Engineer: How does a nanobody grip a surface where leucines lie among charged side chains and exposed backbone? That is the problem posed by this site on the archaeal ribonuclease VapC.

The target sequence is: MIAVDSNIWIYYLDPTTEEHEKVKSELERVILSEEILTSTIIWMEVSHYLFKVSRLPRGELGGMIKKLLRLSTLRVADFDFAMLNESLDMLSERYRGRIGGRDATILAMMQDFGVKRIMTHDKGFKGLGLEVIDPV

The starting nanobody is: QVQLVESGGGLVQPGGSLRLSCAASGFTFSNYVMSWVRQAPGEGFEWVSSILPLGSAHDGDSAKGRFTTSRDDAKNTLYLQMSNLQPEDTGVYYCATVDRNGGRIGFGSWGQGTQVTVSS

Modelled complex:
């Protein structure tokens, strides 16, 4: 099981980005080989970005996002009150000063599922004891 | 109840073409990664191709350049267009769902298969 960060989903779903082709190739390989972990809060971030910048018709974009979220190999975690508290513990104690709030939500999710592998283009995950895969 | 029914197999000469179909029912077909898998006589299963819900297809080494995988979500149907068939393509062709399996993925539901025979 591997966690996939919001920037990877954004590059995958926006074909106008410079990173799209590299991300598409590597992410689709992972979709076909292992279970992917993501969360509802990651997808609010992804959706917010894509609806502001995508050139796709809004109905088509919304339909594509909803279809992807129902993918049979995808595990979508709910970001609930318990996970918020864990994220705050990440920010204040375990990783104090080393991560931002967005990264804390991902680390809390990964801890809850026992996942130590992440696909991301964010350098902030390096040096945290995780296996970081950057397809860019 | 999940059902996958393959069709379109048959006897063809080397260099010939076939189009396989897989009719799906009993699940939300449009949510699934779908795969073609084949088994030659006396051999294990070989992955032929997979297609994601967004329509992107990925081919195994044996399929590259000769086979095209597609889907019609409105008809709940998976397709395999095979061209330039050779005797080594002989076997039973199955369609299968791709599902989560304990942190990994694997083939979930399978069809009964359709026989493809390439012989002069």
């Amino acid at each position: 099981m591997i966690a996939v960060d919001s920037n990877i989903w954004i590059y995958y779903l926006d074909p106008t980005t410079e990173e799209h082709e590299k991300v598409k190739s590597e992410l689709e390989r992972v979709i076909l080989s292992e279970e992917i972990l993501t969360s509802t809060i990651i997808w609010m971030e992804v959706s917010h970005y894509l609806f502001k910048v995508s050139r796709l018709p809004r109905g088509e974009l919304g339909g594509m996002i909803k279809k992807l979220l129902r993918l049979s190999t995808l595990r979508v975690a709910d970001f609930d009150f318990a996970m918020l508290n864990e994220s705050l513990d990440m920010l204040s104690e375990r990783y104090r000063g080393r991560i931002g709030g967005r990264d804390a939500t991902i680390l809390a999710m990964m801890q809850d599922f026992g996942v130590k592998r992440i696909m991301t283009h964010d350098k902030g995950f390096k040096g945290l004891g995780l296996e970081v895969i950057d397809p860019v | 109840q999940v059902q996958l029914v393959e069709s379109g197999g048959g006897l063809v000469q080397p260099g010939g073409s076939l189009r396989l179909s897989c009719a799906a029912s009993g699940f939300t077909f449009s949510n699934y990664v779908m795969s073609w898998v084949r088994q030659a006589p006396g051999e294990g299963f070989e992955w032929v191709s997979s297609i994601l819900p967004l329509g992107s297809a990925h081919d195994g080494d044996s399929a590259k350049g000769r086979f095209t995988t597609s889907r019609d979500d409105a008809k709940n149907t998976l397709y395999l267009q095979m061209s330039n068939l050779q005797p080594e393509d002989t076997g039973v062709y199955y369609c299968a769902t791709v599902d989560r399996n304990g942190g990994r993925i694997g083939f979930g539901s399978w069809g009964q298969g359709t026989q493809v025979t390439v012989s002069s």

Analyst: It has to cover nonpolar atoms while giving buried polar groups a partner. Every structure and outcome here is predicted from modeled complexes, not measured. Numbering runs sequentially along each chain, following no antibody scheme, and the parent is the best design so far.

Engineer: How does a variant with S30W and D99E fare against the starting design?

Analyst: It is predicted to fare better, and becomes the parent. In CDR1, Ser30 only grazes target Lys67, whereas tryptophan packs against it. CDR3 position 99 skims target Ser72 either way, and binder Val33 gains a backbone hydrogen bond to that serine. A ring against lysine's hydrocarbon stem plausibly helps, though neither substitution is isolated.

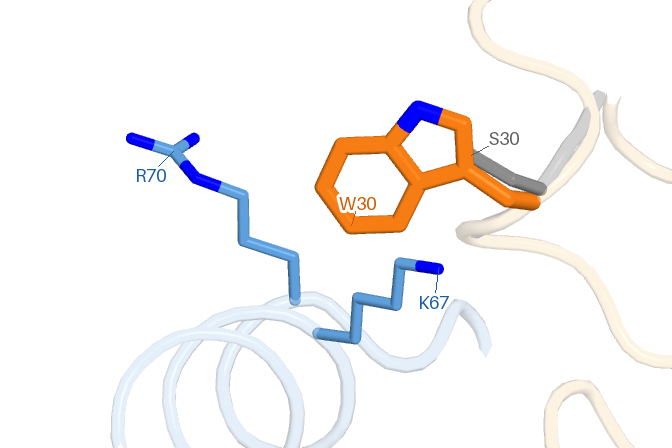
S30W near target Lys67 and Arg70, with the old side chain gray, the new one orange and target residues blue. The close-ups each come from a single predicted structure, whose polar contacts are dashed; the text goes by what most predictions agree on, which may be fewer bonds.

Engineer: Is L52P with I105Y an improvement?

Analyst: No, it's a large predicted step backward. In the parent, CDR2's Leu52 rests on target Glu28, Ile31 and Leu32, and CDR3's Ile105 on target Leu32, Ser33, Glu34 and Thr73. The variant cannot be placed reliably, so backbone distortion by proline or crowding by tyrosine remains conjecture.

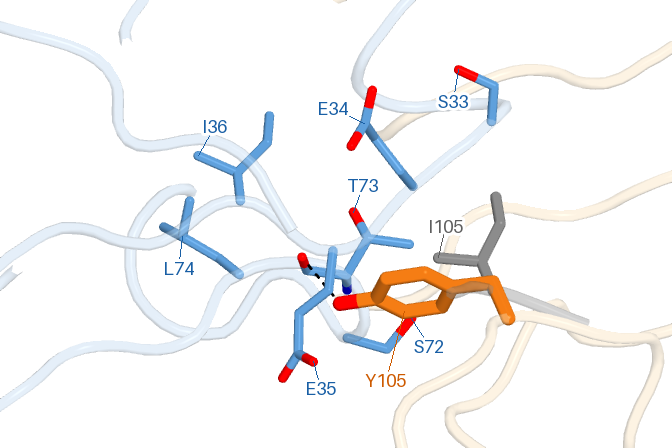
I105Y near target Ser33, Glu34 and Thr73.

Engineer: True or false: W30S with H58V would favor binding.

Analyst: False; the prediction is weaker binding. Ser30 gives up the packing on target Lys67. In CDR2, Val58 still touches target Leu32 but loses histidine's packing and hydrogen bond with target Glu28. Either position could be responsible.

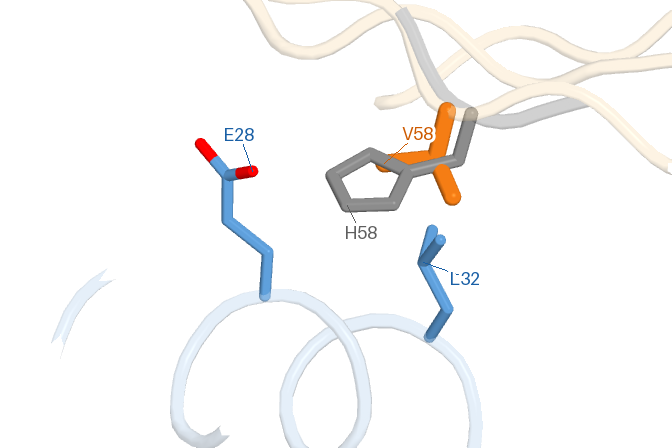
H58V beside target Glu28 and Leu32.

Engineer: How's binding affected by R100H with I105Q?

Analyst: Negatively, in the prediction. CDR3's Arg100 forms a salt bridge with target Glu35 and a backbone hydrogen bond with target Ser72; the shorter, mostly neutral histidine keeps neither. Gln105 stays on target Leu32 and Ser33 but leaves Glu34 and Thr73.

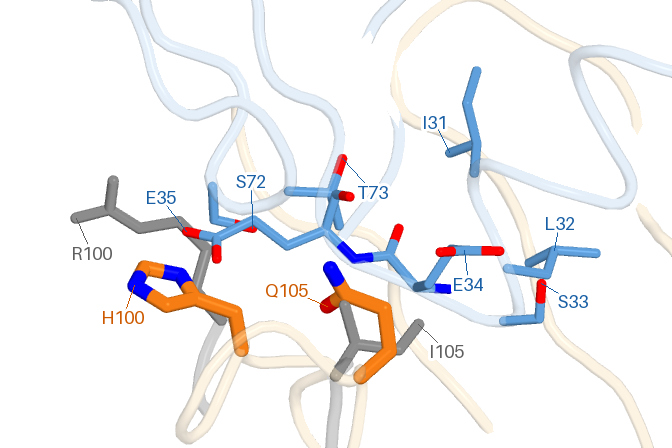
R100H and I105Q near target Leu32, Glu35 and Thr73.

Engineer: After G103K and R104Y, does binding go down?

Analyst: Yes, predicted binding drops sharply. In the parent's CDR3, Gly103 hydrogen-bonds through its backbone to target Met1 and Glu35, while Arg104 hardly reaches that glutamate. No trustworthy arrangement emerges for the variant. The loop may need glycine's flexibility, but tyrosine could also be at fault.

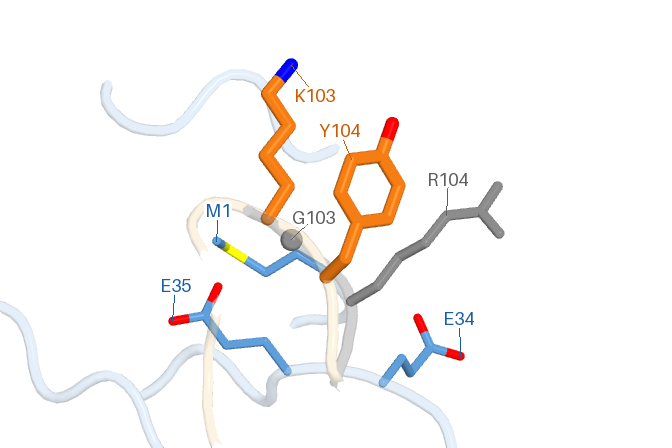
G103K and R104Y near target Met1, Glu34 and Glu35.

Engineer: Does V98S weaken the interaction?

Analyst: No, the computed interaction is essentially unaffected, and the parent stays. This CDR3 position bonds to target Ser72 through backbone, which may explain the tolerance. Binder Val33 and Arg100 lose their bonds to that serine, while Gly103 gains a backbone pairing with target Glu35.

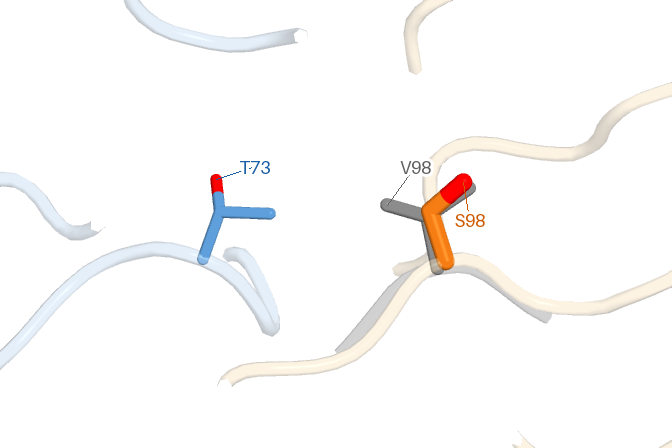
V98S beside target Thr73.

Engineer: How does L54F fare against the parent?

Analyst: Better, by prediction, and it is carried forward. CDR2's Leu54 touches target Leu68; phenylalanine keeps that contact and also reaches target Tyr12. This lone substitution earns the credit, probably because its larger ring covers more of the nonpolar helical surface.

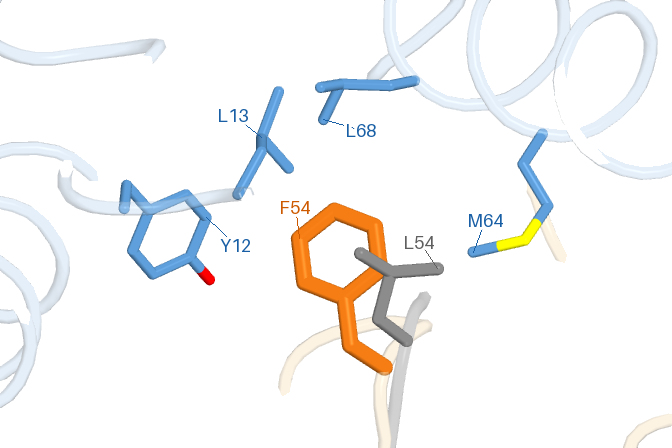
L54F among target Tyr12, Leu13, Met64 and Leu68.

Engineer: Is H58N with R100L an improvement?

Analyst: No, it's a major predicted setback, with no dependable model of the complex. Leucine cannot replace Arg100's salt bridge to target Glu35, and asparagine may not reproduce His58's contacts with target Glu28 and Leu32. Disturbing both acidic sites could be the cause.

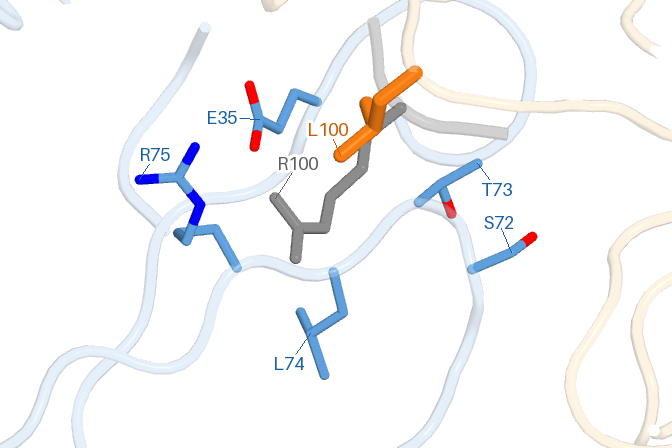
R100L near target Glu35, Thr73 and Arg75.

Engineer: True or false: P53I with H58W would favor binding.

Analyst: True, as modeled, and this becomes the parent. In CDR2, Pro53 contacts target Leu71; isoleucine adds packing on target Lys67 and Leu68, with a backbone hydrogen bond to that lysine. Trp58 keeps histidine's contacts, including the hydrogen bond to target Glu28, and extends to target Ser25 and Arg29. Binder Phe54 also gains target Leu13 and Met64. Broader coverage of the helices likely helps, though the credit cannot be divided.

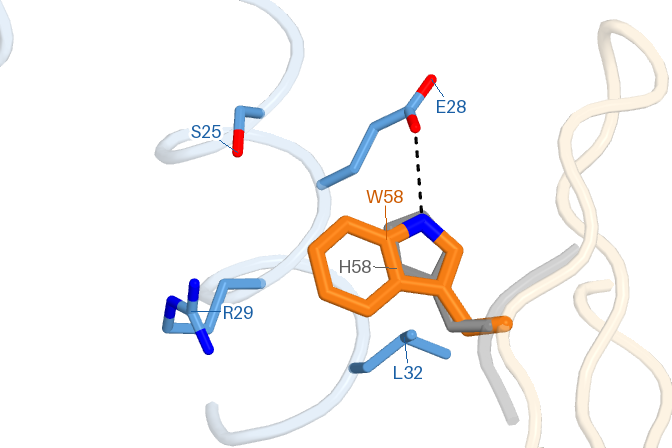
H58W beside target Ser25, Glu28, Arg29 and Leu32.

Engineer: How's binding affected by N31D with E99S?

Analyst: It is expected to suffer. In CDR1, Asp31 gains a salt bridge with target Arg70 but loses asparagine's hydrogen bond to the backbone of target Lys67. Binder position 99 remains peripheral, and Phe54 loses contact with target Leu13.

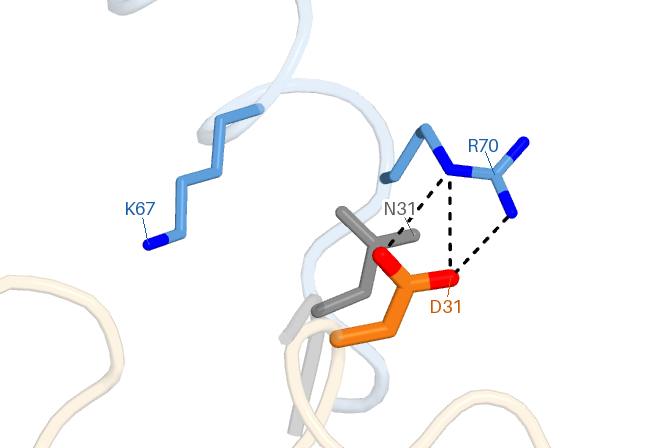
N31D near target Lys67 and Arg70.

Engineer: After V98I and R100H, does binding go down?

Analyst: Yes, predicted binding falls. Ile98 keeps the backbone bond to target Ser72. His100 hydrogen-bonds to target Glu35 but loses the salt bridge. Both His100 variants fare worse, suggesting arginine's reach and charge matter, although each carries another substitution.

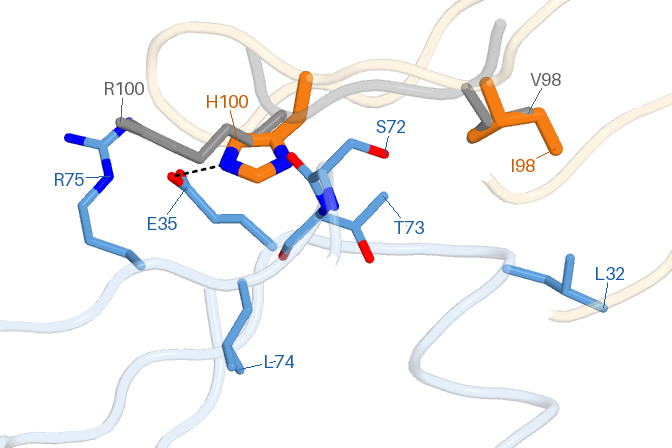
R100H and V98I near target Glu35, Ser72 and Thr73.

Engineer: Does W30F with V33R weaken the interaction?

Analyst: Yes, the modeled interaction weakens greatly, and the variant's placement is uncertain. In the parent, Trp30 lies against target Lys67, and Val33 bonds through backbone to target Ser72. Phenylalanine offers less surface, and arginine might crowd CDR1's close approach.

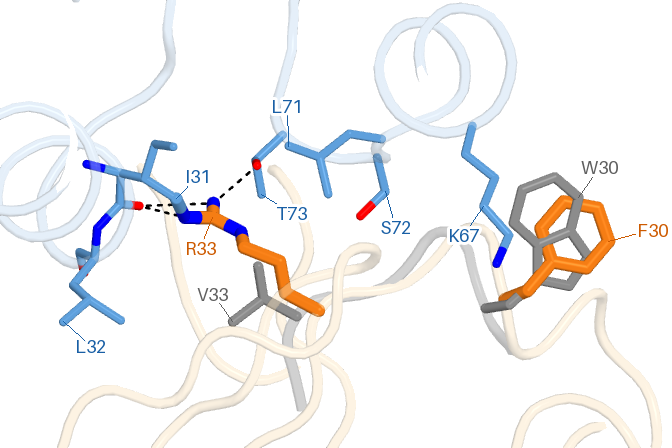
V33R and W30F near target Leu32, Lys67 and Ser72.

Engineer: How does F54Y with I105K fare?

Analyst: Far worse, in the prediction. Tyr54 gains a hydrogen bond to the backbone of target Met64 but leaves target Leu68. Lys105 bonds to the backbone of target Leu32 but leaves target Glu35. Much of the packing survives, so contacts alone hardly explain such a drop. Burying a hydroxyl or a charge may cost more than the new bonds repay.

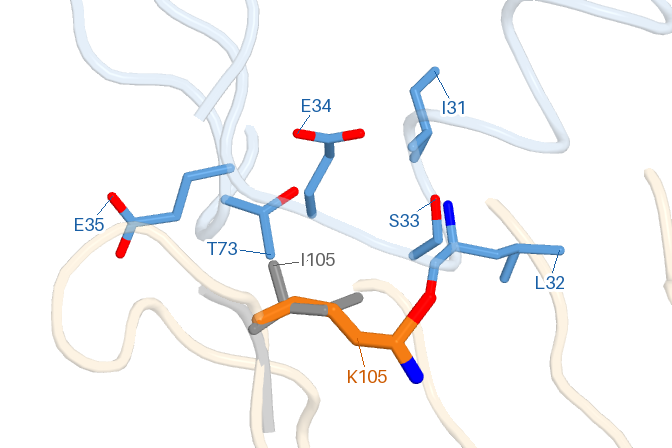
I105K near target Leu32, Ser33, Glu34 and Glu35.

Engineer: Is Y32T with L52T an improvement?

Analyst: No, it's a steep predicted decline, leaving no credible structure to inspect. CDR1's Tyr32 ordinarily leans on target Ser72, and binder Leu52 on target Glu28, Ile31 and Leu32. Threonines may be too small for those spaces.

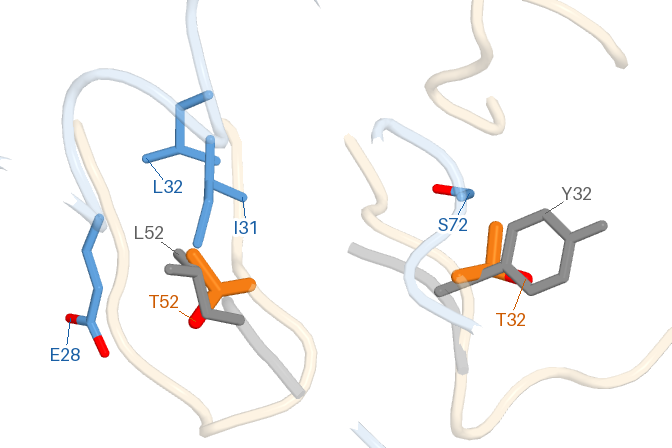
L52T and Y32T near target Glu28, Ile31, Leu32 and Ser72.

Engineer: True or false: S50I with S56P would favor binding.

Analyst: False; it is predicted to disfavor binding strongly. In the parent's CDR2, Ser50 touches target Leu32, and Ser56 hydrogen-bonds to target Lys24 and Glu28. Proline removes a bonding hydroxyl and isoleucine may crowd the interface, but the variant's geometry is too uncertain to tell.

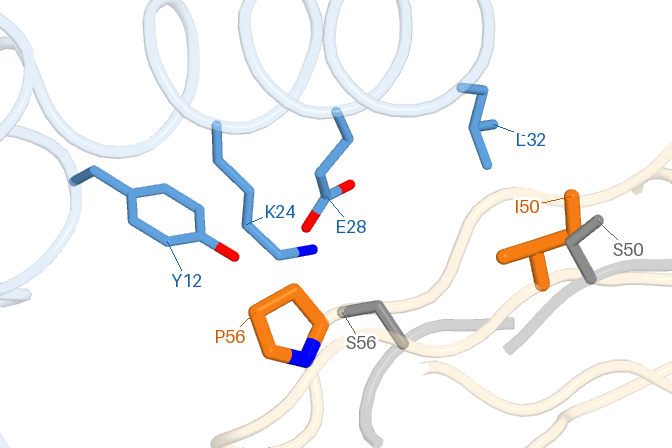
S56P and S50I near target Lys24, Glu28 and Leu32.

Engineer: How's binding affected by N31D alone?

Analyst: Negatively, as computed, so the parent stands. Again the salt bridge to target Arg70 appears and the bond to target Lys67's backbone disappears. Binder Val33 and Arg100 also lose their bonds to target Ser72. Asparagine's hydrogen-bond donor, which aspartate lacks, seems worth more here than an added charge pair.

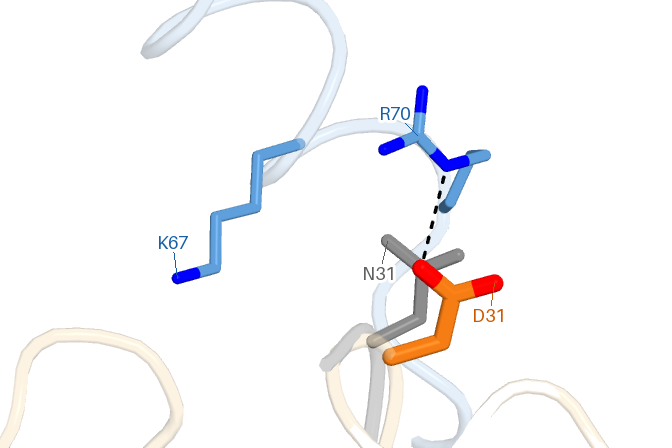
N31D beside target Lys67 and Arg70.

Engineer: Which design is best overall?

Analyst: The one carrying S30W, P53I, L54F, H58W and D99E. It is predicted to bind far better than the start, with a confidently modeled interface.

Its sequence is: QVQLVESGGGLVQPGGSLRLSCAASGFTFWNYVMSWVRQAPGEGFEWVSSILIFGSAWDGDSAKGRFTTSRDDAKNTLYLQMSNLQPEDTGVYYCATVERNGGRIGFGSWGQGTQVTVSS

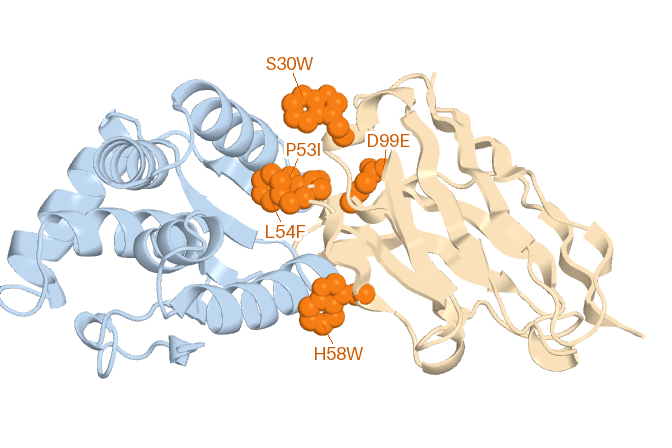
The final complex, with the target pale blue, the binder pale orange and side chains that differ from the start as orange spheres.

Engineer: What does this target want from a binder?

Analyst: The predictions favor large nonpolar side chains over the target's helices. Binder Phe54, against target Tyr12 and Leu68, is the clearest case; Trp30, Ile53 and Trp58 have support only from paired substitutions. Binder Leu52 and Ile105 supply aliphatic packing around target Leu32.

The favored design also keeps specific polar partners: an amide at binder position 31 for target Lys67's backbone, hydrogen-bond donors at 56 and 58 for target Glu28, and a long cation at 100 for target Glu35. Backbone bonds from CDR1 and CDR3 converge on target Ser72, and binder Gly103 pairs with target Met1.

The predictions argue against aspartate at binder position 31. More tentatively, since the substitutions come in pairs, they discourage replacing Arg100, proline at 52 or 56, added bulk at 33, 50 or 103, threonine at 32 or 52, and more polar side chains at 54 or 105.